Scientist: The target is a PaaI family thioesterase from a Syntrophomonadaceae bacterium.

Target sequence: MSEIENRGLEEELFNVLVEHNLQAPFYNMLGLKPTGLGKGWARYSLTLNRQHCNAQGIPHGGVIATMADTAMGNALGTMGIRPLTAELTLHLINSPQVGAQVVVEAEVVSTGSRLGFTKAIVTCEGRIVATAQGCFVNAGPVGP

Starting minibinder: MSELETLKARYAGPIDAIVRSINVVQEMSDLSPEDYEAFVKFLEHTLEDAEELLEEIKEEVKK

Co-folded model of the target and the binder:
């Protein structure tokens, strides 16, 4: 990761979140990278390659789902909440092509003591790939 | 996908999210007043998203 936009987070929280993302085995396996973090907001990117495809060379919808879930959960992470997915609603609209950079942007809609509600939009080259909404359970504070 | 087909697909998202969030809240015990407030805010926000998409659909149909 060469550079990640910090949209107004305290430096200590930003650094903790970045470190957690850089060390995440599943993110590294997929090539899923944070590109921006802010209070209640997160942006990620992923460049599609053959490892993301089914046997027919078509990008797997599960990769898009993982992008949305990750961005929505980390948007809650920027609010100090360690998220556990309770519900993920995903609607696939347009399939991206292998080689393309796919971008997801997520924001927190609202939070309570146990629940966090989020939404996300996935795009590729200016076109909508998917939309998502999520409900997460608060599993405690973000920590080192 | 045509503009109208894209809008119709996008419209389904908020509707499904409302139904699924109701199910989550119904199945959980010991939710706080803050959790119910967050749920109401999510419902209001999501309905506004759906209304905006419906207006876009109406305008596209006029073409």
């Amino acid at each position: 990761m060469s550079e990640i936009e910090n949209r107004g987070l305290e430096e200590e929280l930003f650094n903790v979140l970045v470190e957690h993302n850089l060390q995440a085995p599943f993110y590294n396996m997929l090539g899923l990278k944070p590109t921006g973090l802010g209070k209640g907001w997160a942006r990620y990117s992923l460049t599609l390659n053959r490892q993301h495809c089914n046997a027919q060379g078509i990008p797997h919808g599960g990769v898009i789902a993982t992008m949305a879930d990750t961005a929505m959960g980390n948007a809650l992470g920027t609010m100090g909440i360690r998220p556990l997915t309770a519900e993920l609603t995903l609607h696939l609209i347009n399939s991206p092509q292998v080689g393309a950079q796919v971008v997801v942007e997520a924001e927190v809609v609202s939070t309570g003591s146990r629940l966090g509600f989020t939404k996300a939009i996935v795009t590729c080259e200016g076109r909508i790939v998917a939309t998502a909404q999520g409900c997460f359970v608060n599993a405690g504070p973000v920590g080192p | 996908m045509s503009e109208l087909e894209t809008l119709k697909a996008r419209y389904a998202g908020p509707i499904d999210a409302i139904v699924r969030s109701i199910n989550v809240v119904q199945e959980m015990s010991d939710l706080s007043p803050e959790d119910y407030e967050a749920f109401v805010k999510f419902l209001e926000h999501t309905l506004e998203d759906a209304e905006e998409l419906l207006e876009e659909i109406k305008e596209e149909v006029k073409k």

Colleague: Every structure and binding outcome here comes from prediction rather than measurement.

Scientist: How does the binder fare with M1Q+R10V+A38W?

Colleague: It comes out far behind the start in the prediction, with no reliable placement on the target. Originally, binder M1 grazes target I93 and N94, binder R10 rests on target I93 and I128, and binder A38 fits against target S110, T111 and F117. Tryptophan may be too bulky there, but its effect isn't isolated.

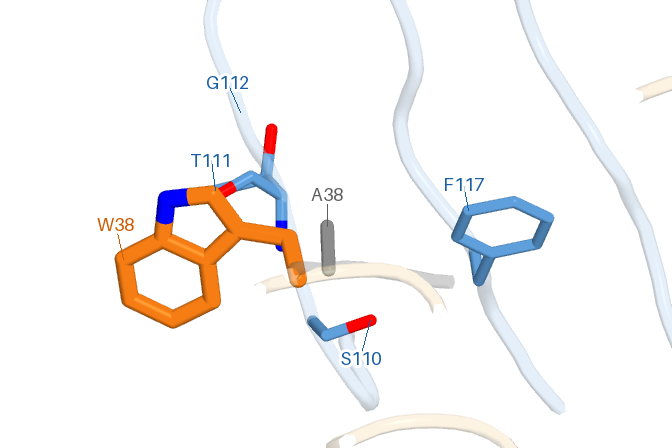
A38W near target S110, T111, G112 and F117, with the old side chain gray, the new one orange and target residues blue. Dashes in these pictures mark polar contacts in a single prediction; the text goes by what most predictions agree on, which may be fewer bonds.

Scientist: What about M28E, in the loop between the binder's helices?

Colleague: That is expected to reduce affinity. Methionine lies against target L115, whereas glutamate forms a salt bridge with target R114. An exposed charge pair may not repay the lost hydrophobic contact.

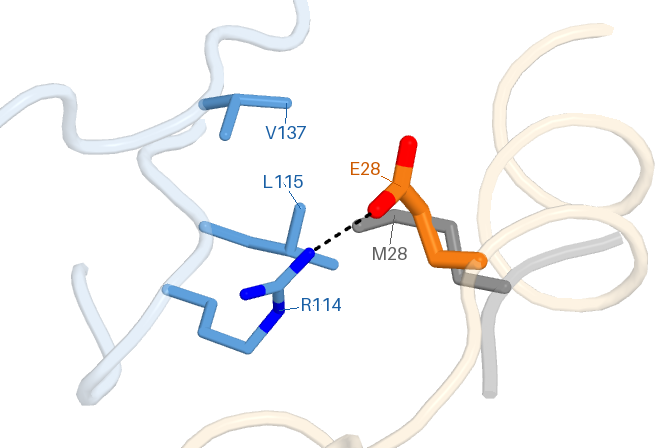
M28E beside target R114, L115 and V137.

Scientist: And V24L+E56Q?

Colleague: This candidate is computed to be favorable and becomes the best design so far. In binder helix 1, V24 touches target E87 and C135, while leucine concentrates on C135. Binder position 56 has no lasting contact either way, so improved nonpolar packing by leucine is plausible, though the edits aren't tested separately.

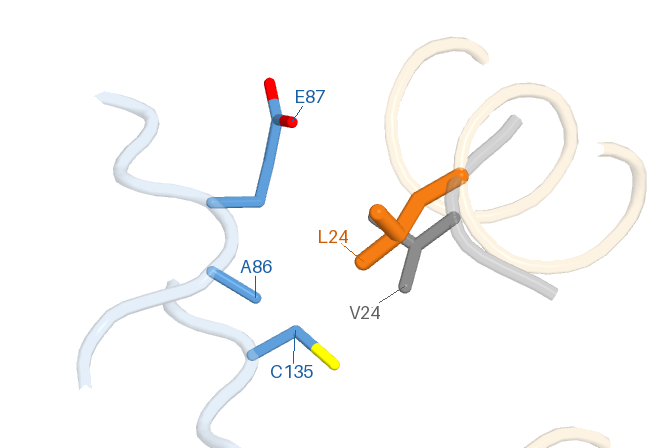
V24L with target A86, E87 and C135.

Scientist: What does adding T6E do?

Colleague: The prediction is essentially unchanged, so the edit isn't kept. Threonine in helix 1 only brushes target I93 and I128. Glutamate leans on target I93 and hydrogen-bonds to N94, but extra contacts need not bring a net gain.

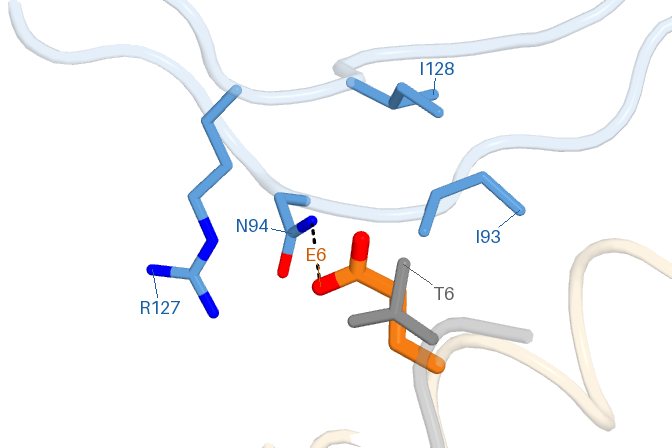
T6E among target I93, N94, R127 and I128.

Scientist: How about A12D+G13Q+K41S?

Colleague: It is inferior by the score. Binder position 12 still grazes target H91, and glutamine at 13 adds hydrogen bonds to target T131 and the T89 backbone. However, binder D16 stops packing against target H91, and serine at 41 retains little of lysine's contact with target S110. Those losses may outweigh the gains.

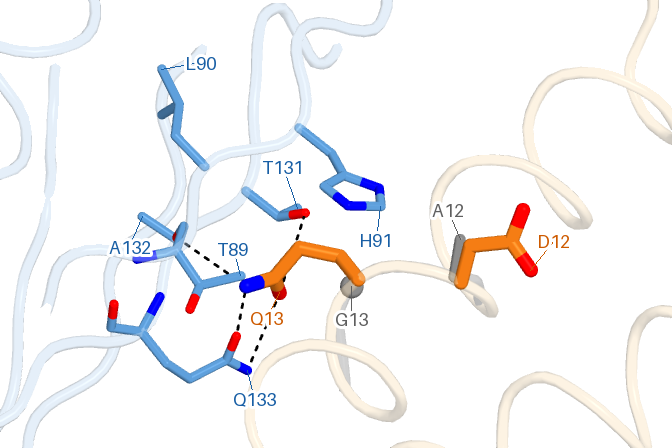
G13Q and A12D near target T89, H91, T131 and A132.

Scientist: What happens with D49W, in helix 2?

Colleague: It is expected to hurt greatly. Aspartate's salt bridge with target K119 gives way to tryptophan lying against target T131 and Q133. This suggests that pairing with the lysine matters more than added surface.

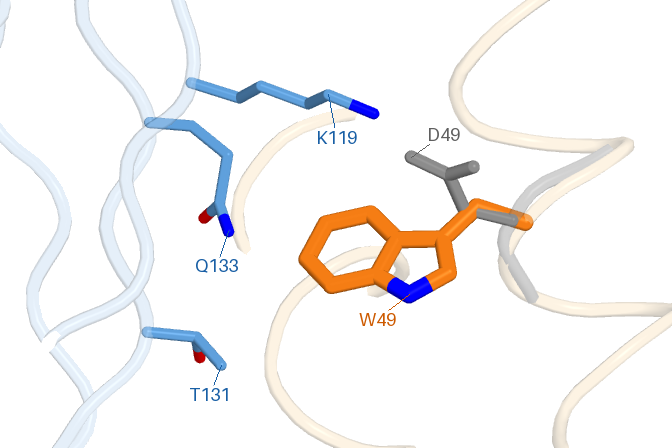
D49W with target K119, T131 and Q133.

Scientist: And A9V, in helix 1?

Colleague: It comes out about level in the prediction and is left out. Both side chains contact target I93, so valine's extra bulk apparently adds little.

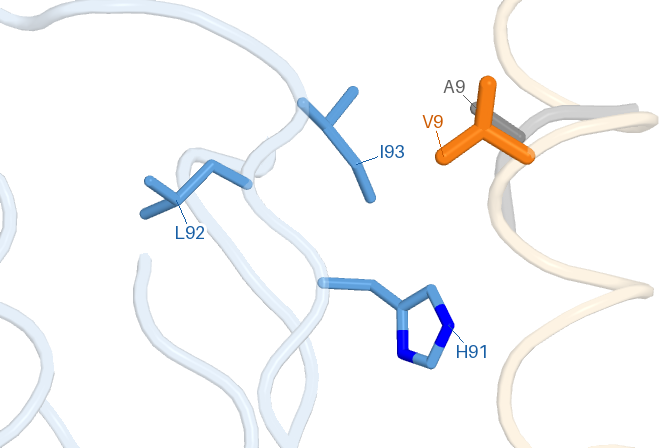
A9V beside target H91, L92 and I93.

Scientist: Where does R20N+L47D land?

Colleague: Far behind in the prediction, without a dependable bound structure. Binder R20 in helix 1 supplies a salt bridge to target E87 and a hydrogen bond to target T89. Binder L47 in helix 2 has no stable target contact, but may support the fold, which a charged aspartate could upset. Either edit could be responsible.

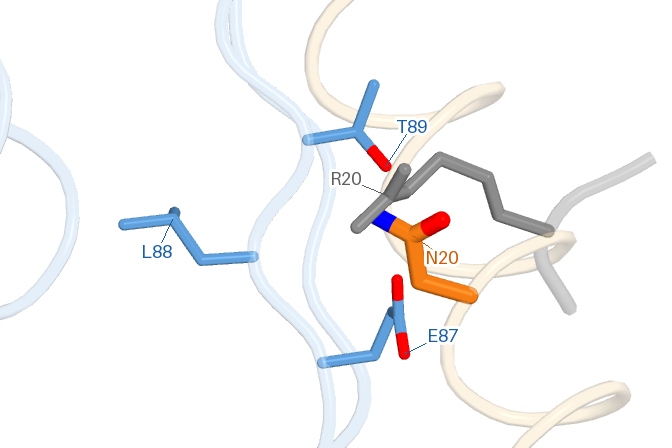
R20N near target E87, L88 and T89, with the variant overlaid on the earlier design's pose.

Scientist: What does D35V do?

Colleague: It is computed to be highly unfavorable, and the binder's placement becomes uncertain. Early in helix 2, binder D35 hydrogen-bonds to the target backbone at S113, R114 and L115, and to the S113 side chain. A carboxylate suits a loop's backbone NH groups, and valine's side chain cannot accept these bonds, so an anchor is probably lost.

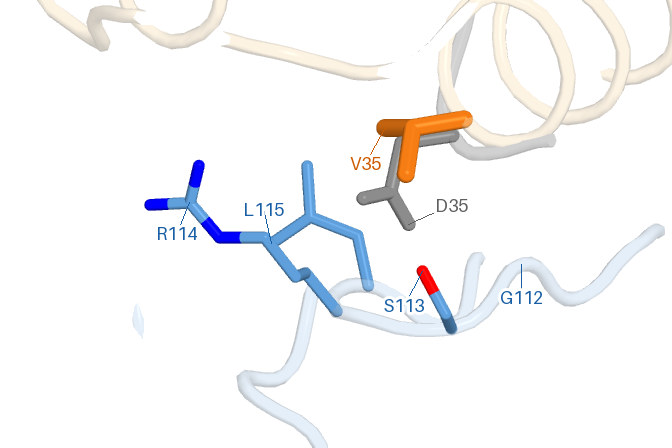
D35V at target G112, S113, R114 and L115.

Scientist: And G13R, in helix 1?

Colleague: That is expected to reduce affinity sharply. Glycine only skims the target's strands. Arginine hydrogen-bonds to target H91 and presses against it, while binder D16 loses its packing there. Glutamine at 13 comes with the same loss, suggesting that long side chains crowd this spot.

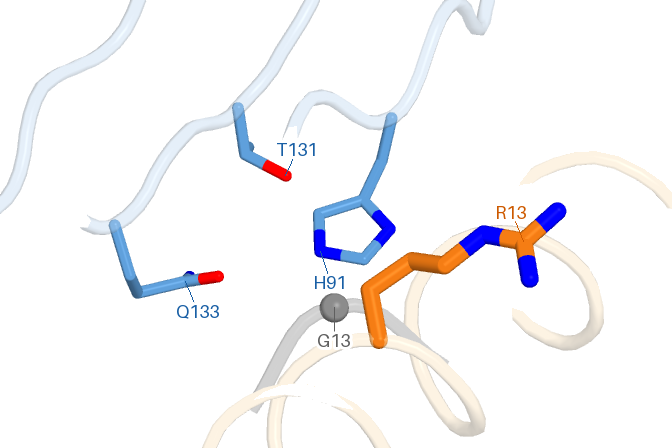
G13R near target H91, T131 and Q133.

Scientist: How does A17M+H45I compare?

Colleague: It is far inferior by the score. Binder position 17 extends its reach from target Q133 to G134 and C135. Isoleucine at 45 keeps histidine's contact with target V109 but loses the hydrogen bond to target K119, and binder F42 leaves target Q133. Crowding and lost polar bonding could both contribute.

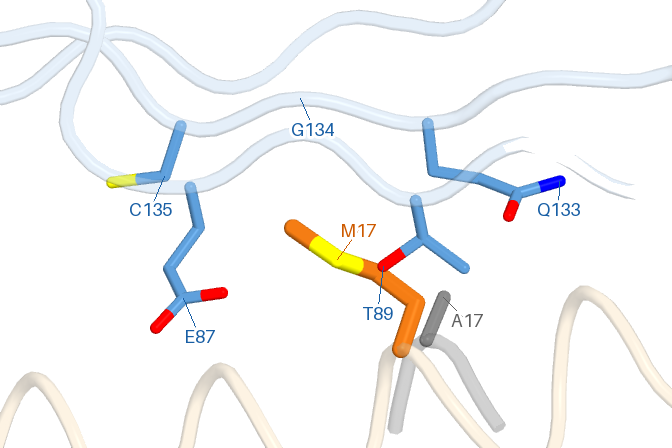
A17M with target Q133, G134 and C135.

Scientist: What about S32A+A38V+H45Y?

Colleague: Together they are expected to hurt badly. Alanine at 32 removes the binder loop's hydrogen bond to target S113, while tyrosine at 45 preserves histidine's contacts. Valine at 38 reaches target G112, which binder D35 no longer packs against, and binder F42 again loses target Q133. The fit around the target loop may be disturbed.

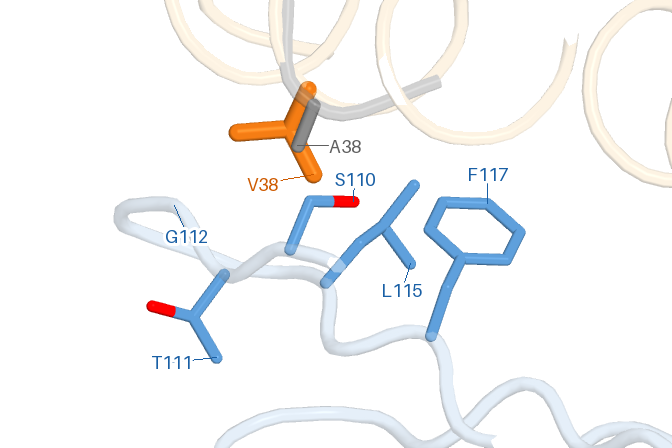
A38V against target S110, T111, G112 and F117.

Scientist: And E34S+F42I, both in helix 2?

Colleague: This candidate comes out far behind in the prediction. Serine replaces a glancing contact with a hydrogen bond to the target S113 backbone. Isoleucine touches target V109, F117 and Q133, as phenylalanine does, and binder S21 and T46 gain hydrogen bonds to target Q133. These contacts don't explain the drop.

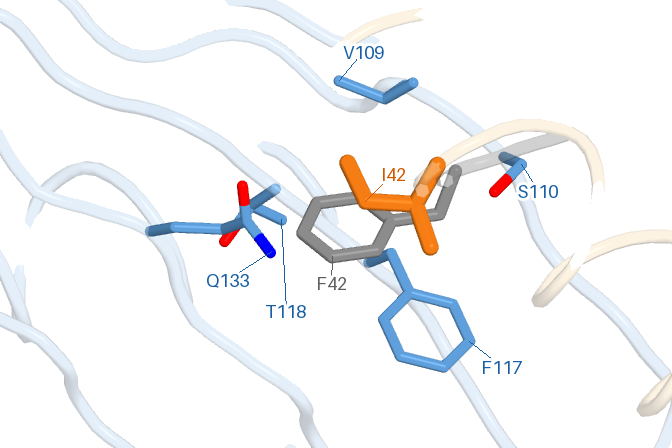
F42I among target V109, F117 and Q133.

Scientist: What comes of T6E+R10M+R20N?

Colleague: The combination is expected to enhance affinity, and joins V24L+E56Q in the best design so far. Binder E6 hydrogen-bonds to target N94 and forms a salt bridge with target R127. Methionine at 10 retains arginine's packing against target I93 and I128, and binder M1 settles onto that I93. Binder N20 gives up arginine's salt bridge but hydrogen-bonds to target E87 and T89.

No single edit can take the credit, and T6E alone makes little difference. Since N20 is tolerated here, L47D looks the likelier problem in R20N+L47D.

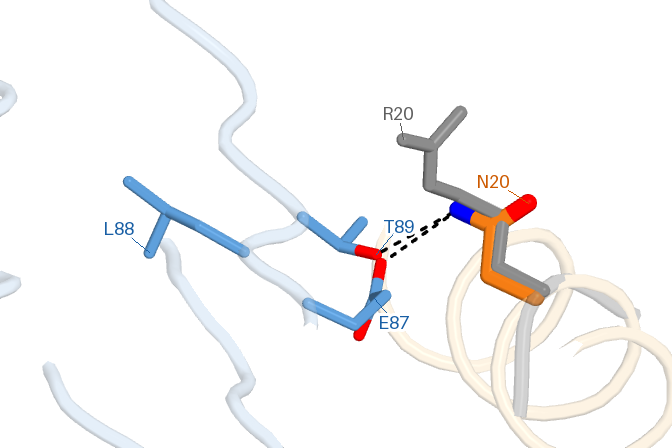
R20N beside target E87, L88 and T89.

Scientist: From there, what does A38T+D49E do?

Colleague: It is computed to be unfavorable. Glutamate preserves the salt bridge to target K119, and threonine adds hydrogen bonds to the target backbone at T111 and G112. Yet binder D35 loses packing against target G112 and S113, and binder M10 leaves target I93. As with valine, a larger residue at 38 may unsettle binder D35.

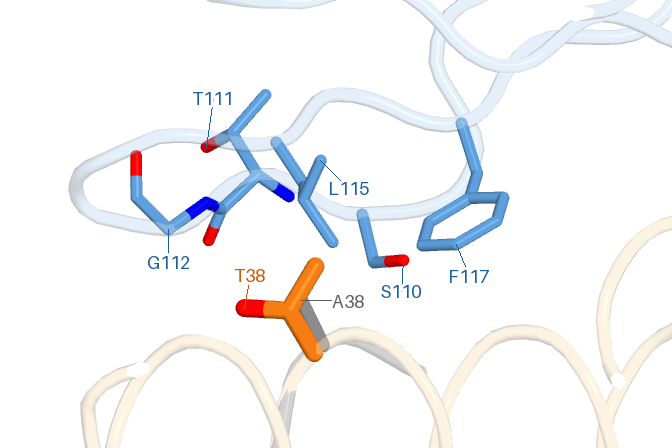
A38T near target S110, T111, G112 and F117.

Scientist: How about S21A, in helix 1?

Colleague: It is roughly equal by the score and isn't carried forward. Either residue only grazes target F117, so the hydroxyl seems to matter little.

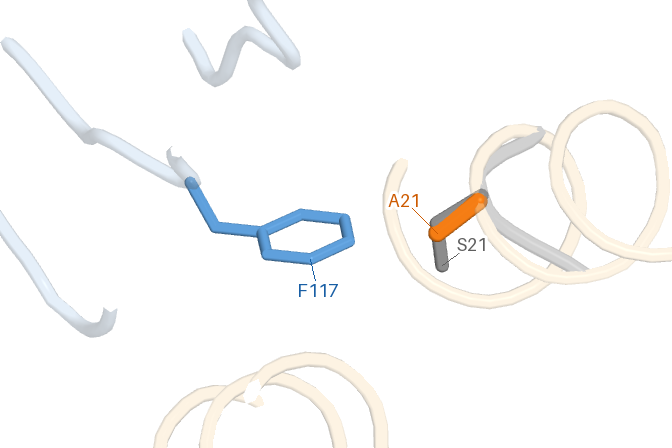
S21A beside target F117.

Scientist: And E6A+A17R+A38G?

Colleague: This is expected to reduce affinity greatly, and no trustworthy complex emerges. Alanine cannot reproduce glutamate's bonds to target N94 and R127. Arginine puts bulk and charge where alanine meets target Q133, and glycine removes the methyl group near target F117 and may loosen helix 2. Any of these could contribute.

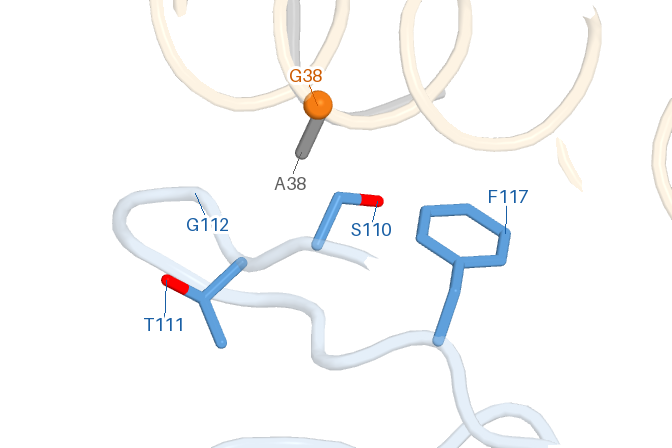
A38G with target S110, T111, G112 and F117.

Scientist: What happens with P14A?

Colleague: It comes out ahead in the prediction and is kept. Proline and alanine both make only faint contact with target Q133. Elsewhere, binder M1 gains a backbone hydrogen bond to target N94, and binder E6 takes over from M10 against target I93. Proline interrupts helical hydrogen bonding, so alanine may let helix 1 sit more regularly.

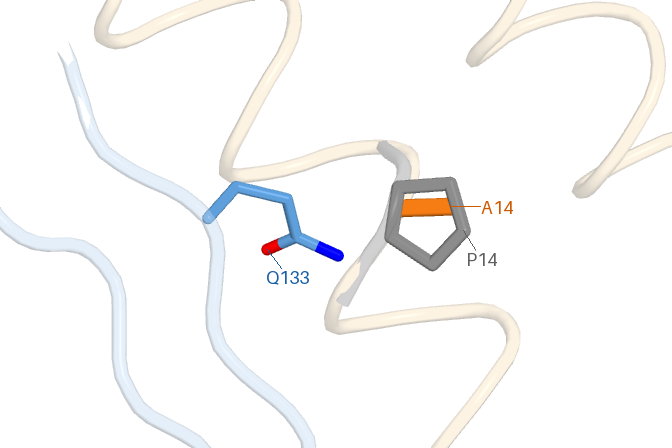
P14A near target Q133.

Scientist: Which design is best overall?

Colleague: The one carrying T6E+R10M+P14A+R20N+V24L+E56Q, which is far superior to the start by the score and has a confidently predicted interface.

Final sequence: MSELEELKAMYAGAIDAIVNSINLVQEMSDLSPEDYEAFVKFLEHTLEDAEELLEQIKEEVKK

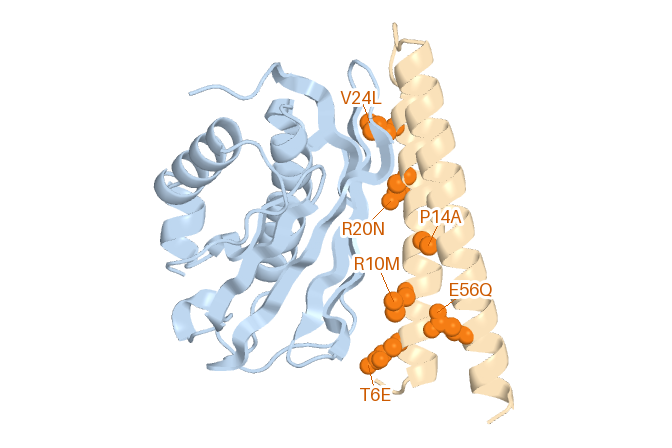
The whole final complex, with the target pale blue, the binder pale orange and side chains that differ from the start as orange spheres.

Scientist: So what does this target want from a binder?

Colleague: The predictions favor two helices laid across its strands and held by well-placed carboxylates. Single edits most clearly support binder D35 at the target's S113 to L115 loop, an acidic binder residue at 49 facing target K119, and hydrophobic binder M28 against target L115.

With less certainty, because the edits come in groups, they favor small binder residues A17 and A38, aromatic binder F42 on target V109 and F117, and hydrogen bonds from binder S32 and H45 to target S113 and K119, respectively. Along helix 1, the favored design pairs acidic E6 with target N94 and R127, polar N20 with target E87 and T89, and nonpolar M10 and L24 with target T131 and C135, respectively.

On the binder, they argue against proline at 14, long side chains at 13 and, tentatively, charge at 47 or added bulk at 38. New contacts are expected to help little when they disturb existing anchors.